The target is a nuclear transport factor 2 family protein from Chloroflexota. Its binding site lies mostly on beta strands, with neighbouring loops contributing, and mixes hydrophobic side chains with charged and polar ones.

Target sequence: MITNESVSLWLANYVEAWKSYDPDAIGALFSEDAHYYYSPYSEPLEGRETIVASWLENRDKAGTYTAEYRVIATNGNLVVTSGRSSYFEDDGKTLVREYDNVFVIEFDDTGKCSLFKEWYMKNPNNKA

Starting binder, a helical minibinder of 65 residues: MKYYSLSPENRERLQRFLAEVLEELRQDPSRENRRAYQELIAAFHEVLGDPVVEEIEEEVEEILQ

Predicted structure:
């Protein structure tokens, strides 16, 4: 059974797995048959192994990004979250781009993500 | 269907995000931007319930006027 607390922990683990790029940490987030959408109009990645491989293939440079996410609402195993990710120059200080995002996440009975969809919108102040 | 009660802060977060999606759709009414809106609003309805989403949409429409 999911709660705001269990989803918040999952989101923290998501960020830690992103920072570490540890394949076991990434894999632990998702069910074996999870569907993962990088955007609402893309074809999903299908399965844990494919998701892990995709994250490892599309790495962000260490120390150049941050993210904060919060649970907005839940209905059964379905969750909406809101967040912001920020990307920096190699100095880790000079903001290059920033996104607002929403995740829609469905969890299975064991608390692993079985469906992940991301919307992201570039912050208008970063268009220049 | 359960009708979700949002804190003012969470409501504002969803309103702001929906406004960003709708503004992008107004500037570029591509198939991708239409789908991004349609999928987002469908997910909001499923999680929050119709009356909550209808109120959010009305408020965002007023902001974008």
């Amino acid at each position: 059974m999911i709660t705001n607390e269990s989803v918040s922990l999952w989101l923290a683990n998501y960020v830690e797995a992103w920072k570490s790029y540890d394949p076991d940490a990434i894999g632990a987030l998702f069910s074996e048959d999870a569907h993962y959408y990088y955007s609402p109009y893309s074809e999903p990645l299908e399965g844990r192994e494919t998701i892990v491989a995709s994250w490892l293939e599309n790495r962000d440079k260490a120390g150049t990004y941050t993210a904060e996410y919060r649970v907005i609402a839940t209905n059964g195993n379905l969750v909406v979250t809101s967040g912001r990710s920020s990307y920096f120059e190699d100095d880790g200080k000079t903001l290059v781009r920033e996104y607002d995002n929403v995740f829609v996440i469905e969890f299975d009975d064991t608390g692993k993500c079985s469906l992940f969809k991301e919307w992201y919108m570039k912050n208008p102040n970063n268009k220049a | 269907m359960k009708y979700y009660s949002l804190s003012p802060e969470n409501r504002e977060r969803l309103q702001r995000f929906l406004a960003e999606v709708l503004e992008e759709l107004r500037q570029d009414p591509s198939r991708e931007n239409r789908r991004a809106y349609q999928e987002l609003i469908a997910a909001f309805h499923e999680v929050l319930g119709d009356p909550v989403v209808e109120e959010i949409e009305e408020e965002v429409e007023e902001i974008l006027q």

All structures and outcomes here are computed, not measured.

At the start, the binder's first helix runs from target Arg70 and Ile72 across to Met121. Its second helix reaches from the target loop at Pro40 and Tyr41, past Trp119, to Leu78 and Val80. Each design is made from the running best, initially the starting binder, and compared with it.

What happens when R13K and L14Q change neighbouring residues in the first helix?

Prediction: The design ranks far worse, and neither change is kept. Binder Arg13 lies against target Arg70, Ile72 and Ser82 and hydrogen-bonds to the serine, while binder Leu14 touches Ile72. The variant has no reliable placement, so its contacts are unknown. Lysine may be unable to reproduce the hydrogen bond, and polar glutamine may suit Ile72 poorly.

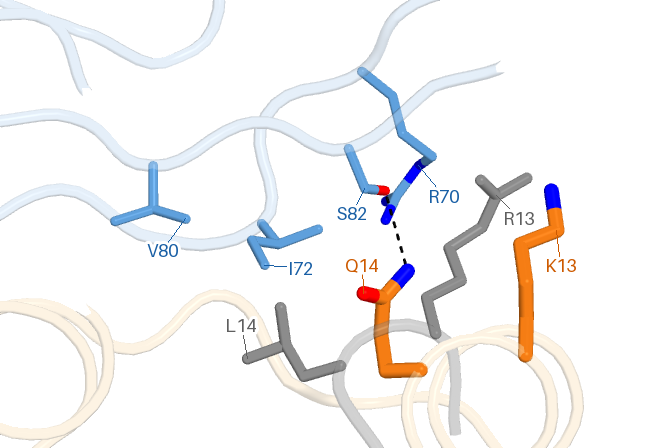
R13K and L14Q are shown with old side chains in gray, new ones in orange, and target Arg70, Ile72, Val80 and Ser82 in blue. Each close-up shows one of several predicted models, with close polar atoms joined by dashes; the description keeps to bonds found in a majority of the models.

How does the binder fare with E9L and F17L, both in the first helix?

Prediction: It scores far below the start. Binder Glu9 forms a salt bridge with target Arg70, and binder Phe17 rests on the target strands spanning Asp100 to Val102 and Trp119 to Met121. No dependable binding arrangement emerges for the variant. Leucine offers neither a charge nor a broad ring, and either loss could matter.

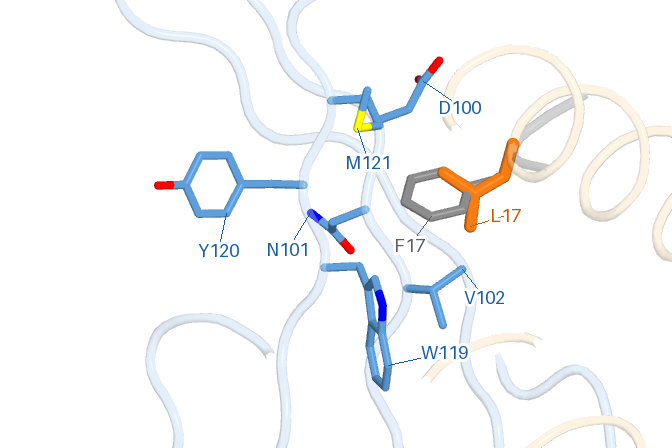
F17L is overlaid on the earlier design's pose, beside target Asp100, Val102, Trp119 and Met121.

What do A36M and V47I do in the second helix?

Prediction: Predicted affinity increases, and this design becomes the running best. Binder Met36 keeps alanine's backbone hydrogen bond to target Trp119 and adds packing against that residue and Pro40. Binder Ile47 retains valine's contacts with target Ala73, Thr74, Leu78 and Val80 and also reaches Val79. Although binder Ala43 loses touch with target Val104, the larger hydrophobic side chains probably fill the interface better. Their separate contributions are unknown.

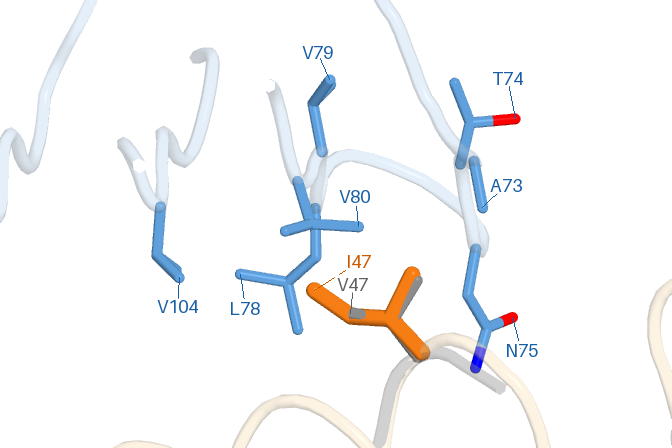
V47I is shown with target Ala73, Thr74, Leu78, Val79 and Val80.

With Met36 and Ile47 carried forward, what follows from F17Y and L40I?

Prediction: The design falls far below the running best. Binder Phe17 and Leu40 approach target Val102 and Trp119 from different helices, but the variant cannot be placed with confidence. An added hydroxyl can be costly to bury, and isoleucine branches closer to the backbone than leucine, so this patch may be sensitive to polarity, shape or both.

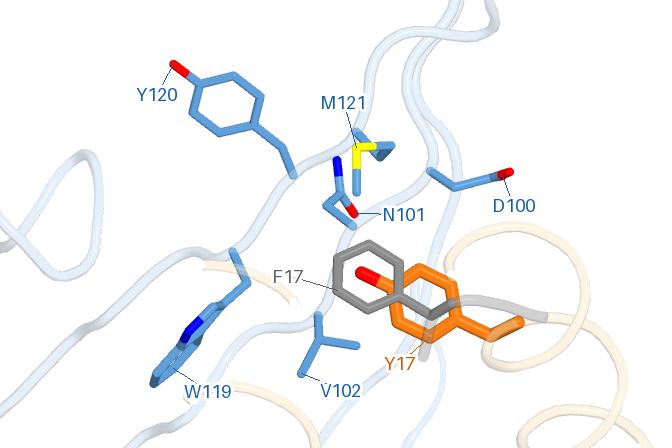
F17Y appears among target Asp100, Asn101, Val102, Trp119 and Met121.

What is the effect of shrinking one first-helix side chain and enlarging another, with L14V and V21F?

Prediction: Predicted affinity decreases. Binder Val14 only grazes target Ile72, which leucine packs against. Binder Phe21 keeps valine's contact with target Met121 and adds Trp119. Elsewhere, binder Arg13 and Phe44 gain packing, but binder Glu39 loses target Pro40 and its salt bridge with Lys117. The added packing apparently fails to offset the losses.

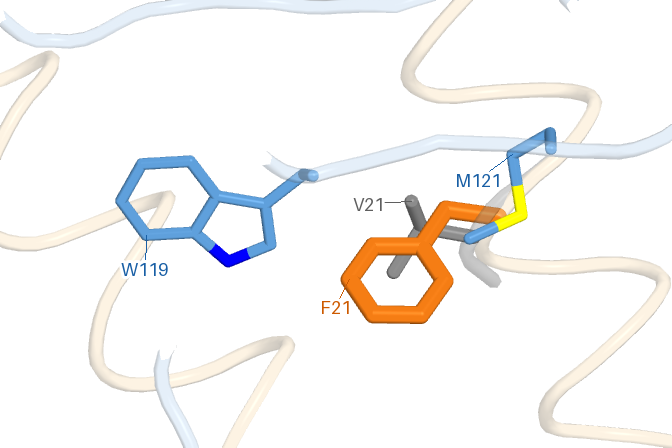
V21F is drawn beside target Trp119 and Met121.

How does an aromatic residue on each contacting helix, through V21Y and M36F, affect the ranking?

Prediction: The design ranks far worse. Binder Tyr21 touches target Trp119 as well as Met121. Binder Phe36 retains methionine's contacts and adds packing and a backbone hydrogen bond to target Tyr41. Binder Phe44 also gains packing, while Glu20 and Glu39 lose theirs against target Asp100 and Pro40, respectively. The rings may disturb how the helices sit, but the contacts do not explain so large a drop.

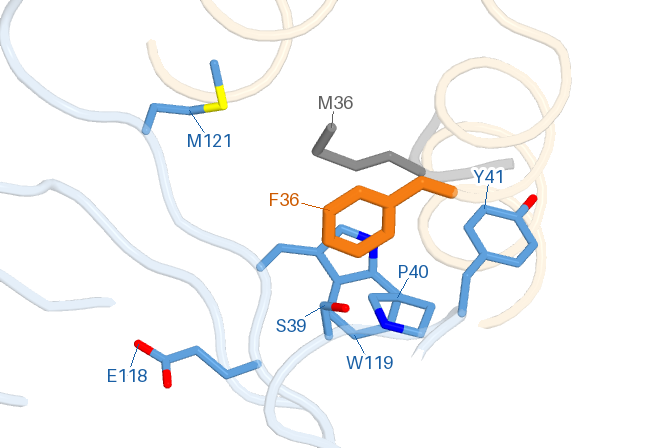
M36F is shown near target Pro40, Tyr41, Trp119 and Met121.

Where does a design with L40Y and E46H in the second helix rank?

Prediction: It scores far below the running best. Binder Leu40 sits against target Val102 and Trp119, while binder Glu46 touches Leu78 and makes a backbone hydrogen bond to Asn75. The variant's position is too uncertain to assign contacts. Tyrosine may fit poorly in a space suited to leucine, though histidine could also contribute.

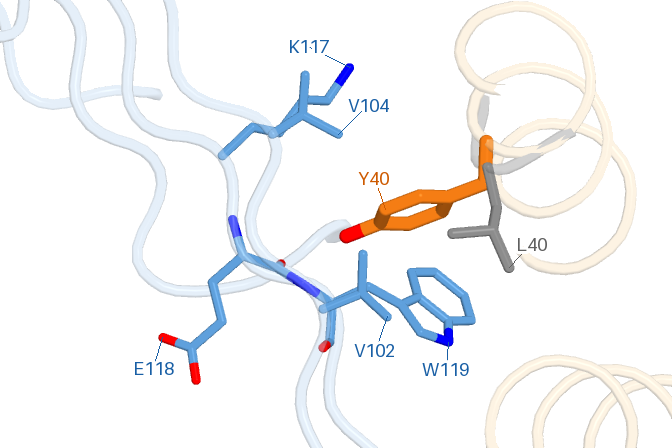
L40Y appears with target Val102, Val104, Lys117 and Trp119.

What comes of placing neutral polar residues in the two helices with E9S and L40Q?

Prediction: Predicted affinity decreases sharply. No trustworthy model of the complex results. Serine cannot preserve binder Glu9's salt bridge with target Arg70, and glutamine puts an amide where binder Leu40 meets the hydrophobic Val102 and Trp119. Either could account for the decline.

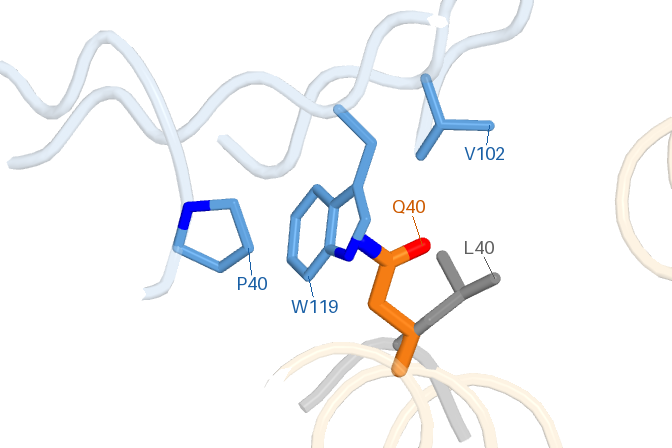
L40Q is laid onto the earlier design's pose, with target Pro40, Val102 and Trp119.

How do two hydrophobic exchanges in the second helix, L40M and L48I, compare with the running best?

Prediction: Together they rank worse. Binder Met40 keeps leucine's contact with target Trp119 but loses Val102. Binder Ile48 meets target Val80, whereas Leu48 only brushes Ala73. Binder Glu32 and Phe44 gain contacts, but Tyr4, Arg13 and Leu14 lose packing against target Ala73, Ser82 and Ile72, respectively. This suggests a shift that favors the second helix at the expense of the first.

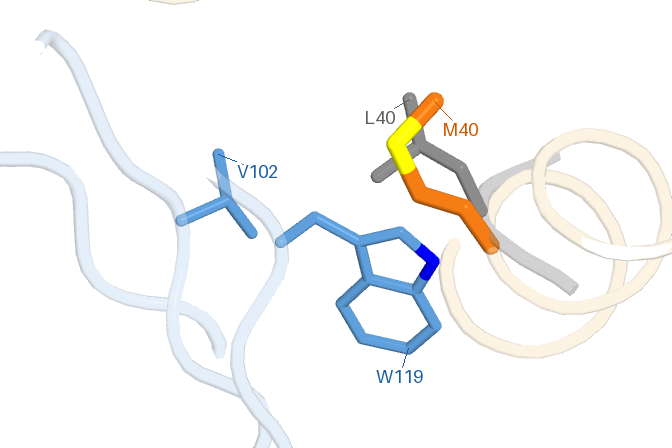
L40M is shown beside target Val102 and Trp119.

What happens when E9A and E39L remove an acidic side chain from each contacting helix?

Prediction: The score lands far below the running best. Binder Glu9 pairs with target Arg70, and binder Glu39 pairs with Lys117 while touching Pro40. The variant has no convincing placement, and neither replacement can form a salt bridge. At least one charge pair plausibly helps orient the binder.

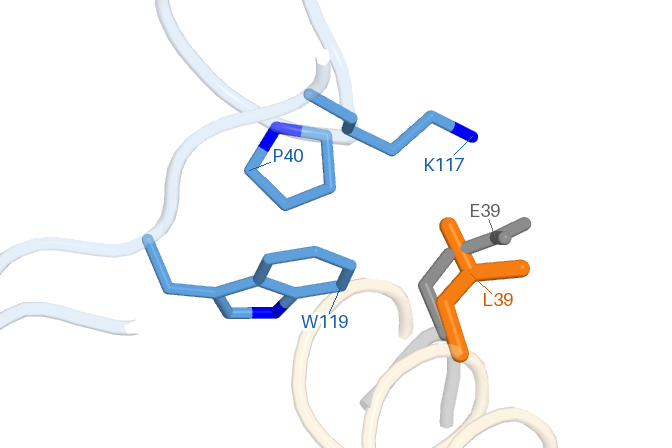
E39L is superimposed on the earlier design's pose, near target Pro40, Lys117 and Trp119.

How does the first helix respond to exchanging charged residues for hydrophobic ones with R13L and E24F?

Prediction: Modelled affinity decreases greatly. Binder Leu13 still touches target Arg70 and Ser82 and removes a positive charge close to Arg70, but it lacks arginine's hydrogen bond to Ser82. Binder Phe24 contacts target Met121, as glutamate does. Elsewhere, binder Ala43 regains target Val104, while Ile47 loses Val79. The missing hydrogen bond may matter, although its effect cannot be separated from that of E24F.

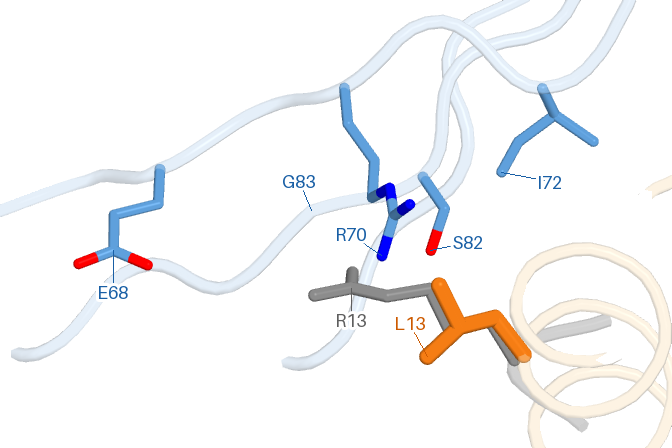
R13L is drawn with target Glu68, Arg70, Ile72 and Ser82.

What results from E32K and E46I, toward opposite ends of the second helix?

Prediction: This design ranks far worse. Binder Glu32 lies against target Tyr41, and binder Glu46 contacts Asn75 and Leu78. Neither glutamate forms a salt bridge with the target, and the variant's contacts cannot be reliably modelled, so the cause remains unclear.

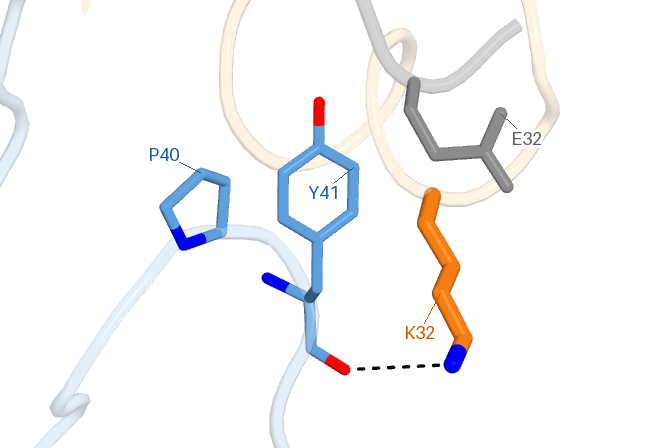
E32K appears next to target Pro40 and Tyr41.

What if F17L in the first helix is paired with L48I in the second?

Prediction: Predicted affinity decreases steeply. Binder Phe17 covers the target patch around Val102, Trp119 and Met121, whereas Leu48 hardly reaches target Ala73. As in the earlier F17L design, no clear binding arrangement emerges. Because L48I allows one when paired with L40M, loss of the ring is the likelier cause.

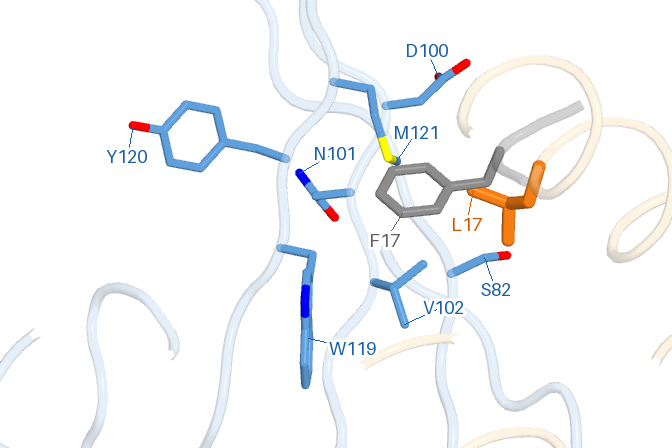
F17L is shown among target Ser82, Asp100, Val102, Trp119 and Met121.

How does the binder fare with R35I in the second helix and E58R in the third?

Prediction: It scores above the running best and takes its place. Binder Ile35 keeps arginine's contact with target Tyr41 and adds Pro40, plausibly because a compact hydrophobic side chain suits those rings. Binder position 58 has no persistent target contact before or after. The contacts point toward Ile35, but Arg58 could contribute through overall charge or helix stability.

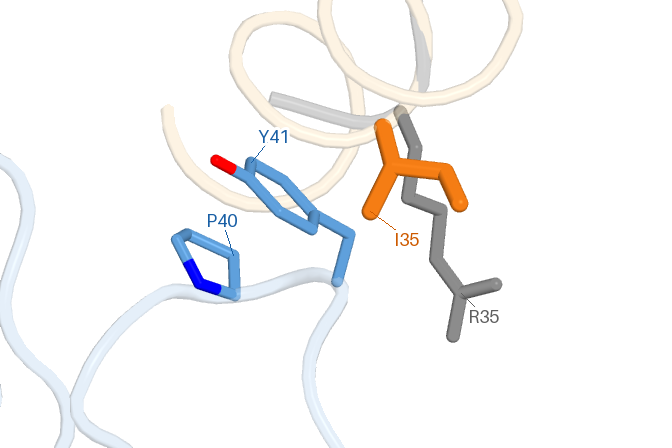
R35I is drawn beside target Pro40 and Tyr41.

With Ile35 and Arg58 also carried forward, what do L18A and E20M do in the first helix?

Prediction: The ranking is essentially unchanged, and the running best stays. Binder position 18 makes no lasting target contact as either residue. Binder Met20 keeps glutamate's contact with target Met121 and gives up both the packing and the like-charge proximity to Asp100. Binder Phe17 gains target Tyr120, while Arg13 loses a salt bridge it makes with target Glu68 in the running best. These effects may cancel.

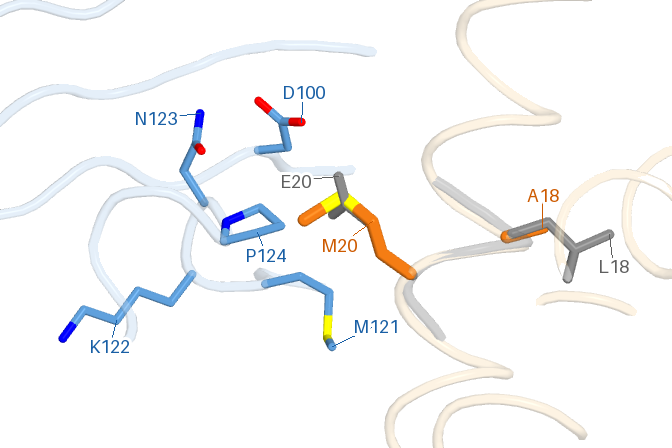
E20M and L18A are shown with target Asp100, Met121 and Asn123.

What is the effect of Y4V in the binder's opening loop and R26L in its first helix?

Prediction: The design scores about level with the running best and is not adopted. Binder Val4 touches target Ala73 as tyrosine does, and position 26 has no consistent target contact in either form. Binder Leu40 loses target Val102, while Ile47 trades Thr74 and Val79 for Val104 and a backbone hydrogen bond to Asn75. The interface seems to absorb this rearrangement.

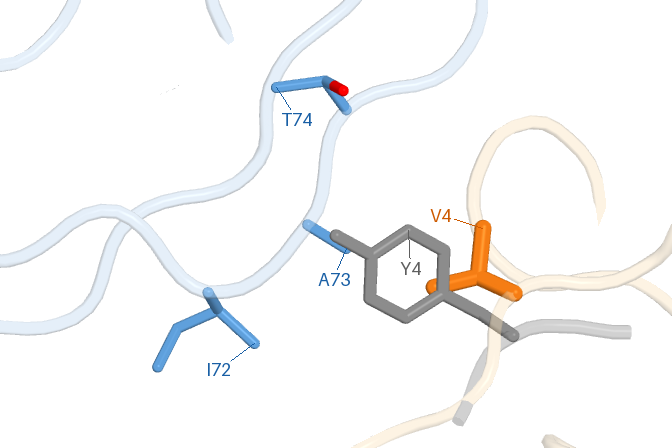
Y4V appears beside target Ile72, Ala73 and Thr74.

Where do L14Y in the first helix and I35L in the second leave the design?

Prediction: It ranks far worse. Binder Leu14 rests against target Ile72, and binder Ile35 against Pro40 and Tyr41, but the variant's placement is unresolved. Designs with glutamine, valine or tyrosine at position 14 all lose ground, suggesting that leucine's size and shape suit Ile72. Altered branching at position 35 may also cost something.

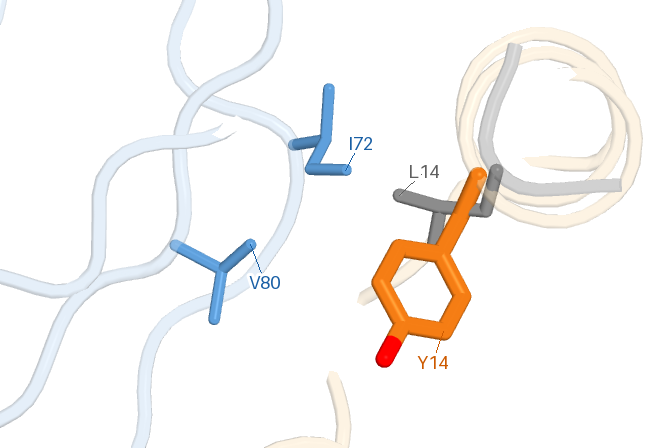
L14Y is shown with target Ile72 and Val80.

The best design overall carries R35I, A36M, V47I and E58R. It ranks better than the start, and its interface is predicted with confidence.

Final sequence: MKYYSLSPENRERLQRFLAEVLEELRQDPSRENRIMYQELIAAFHEILGDPVVEEIEREVEEILQ

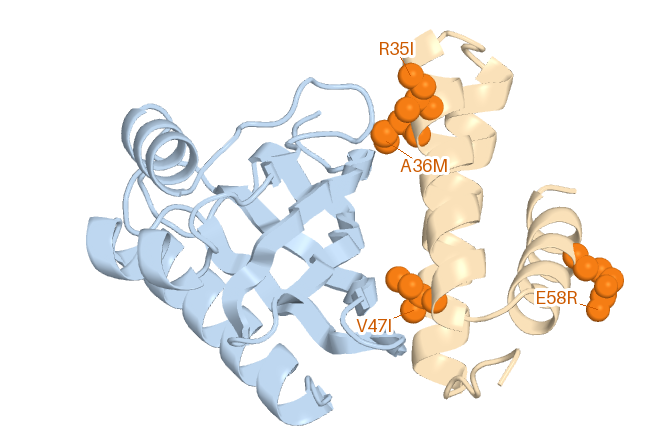
The whole final complex shows the target in pale blue and the binder in pale orange, with side chains that differ from the start as orange spheres.

The predictions favor a closely fitted hydrophobic centre with polar partners at its edges, although the changes all come in pairs, so preferences at single positions are inferences. At the centre, they favor binder Phe17 and Leu40 against target Val102 and Trp119, Leu14 against Ile72, and a small Val21 against Met121. Along the second helix, they favor nonaromatic hydrophobic residues: Ile35 and Met36 at the target's Pro40 and Tyr41 loop, and Ile47 over Ala73, Leu78, Val79 and Val80.

At the edges, the favored design keeps acidic Glu9 and Glu39 opposite target Arg70 and Lys117, Arg13 paired with Glu68 and hydrogen-bonded to Serine 82, and Glu46 beside Asn75 and Leu78. Binder positions 4, 18, 20 and 26 appear more tolerant. The predictions argue against replacing Leu14, Phe17 or Leu40, even with similar residues, against removing the Glu9 and Glu39 salt bridges, and against adding aromatic bulk at positions 21, 24 and 36, where a larger side chain can keep or add contacts in a design that still ranks worse.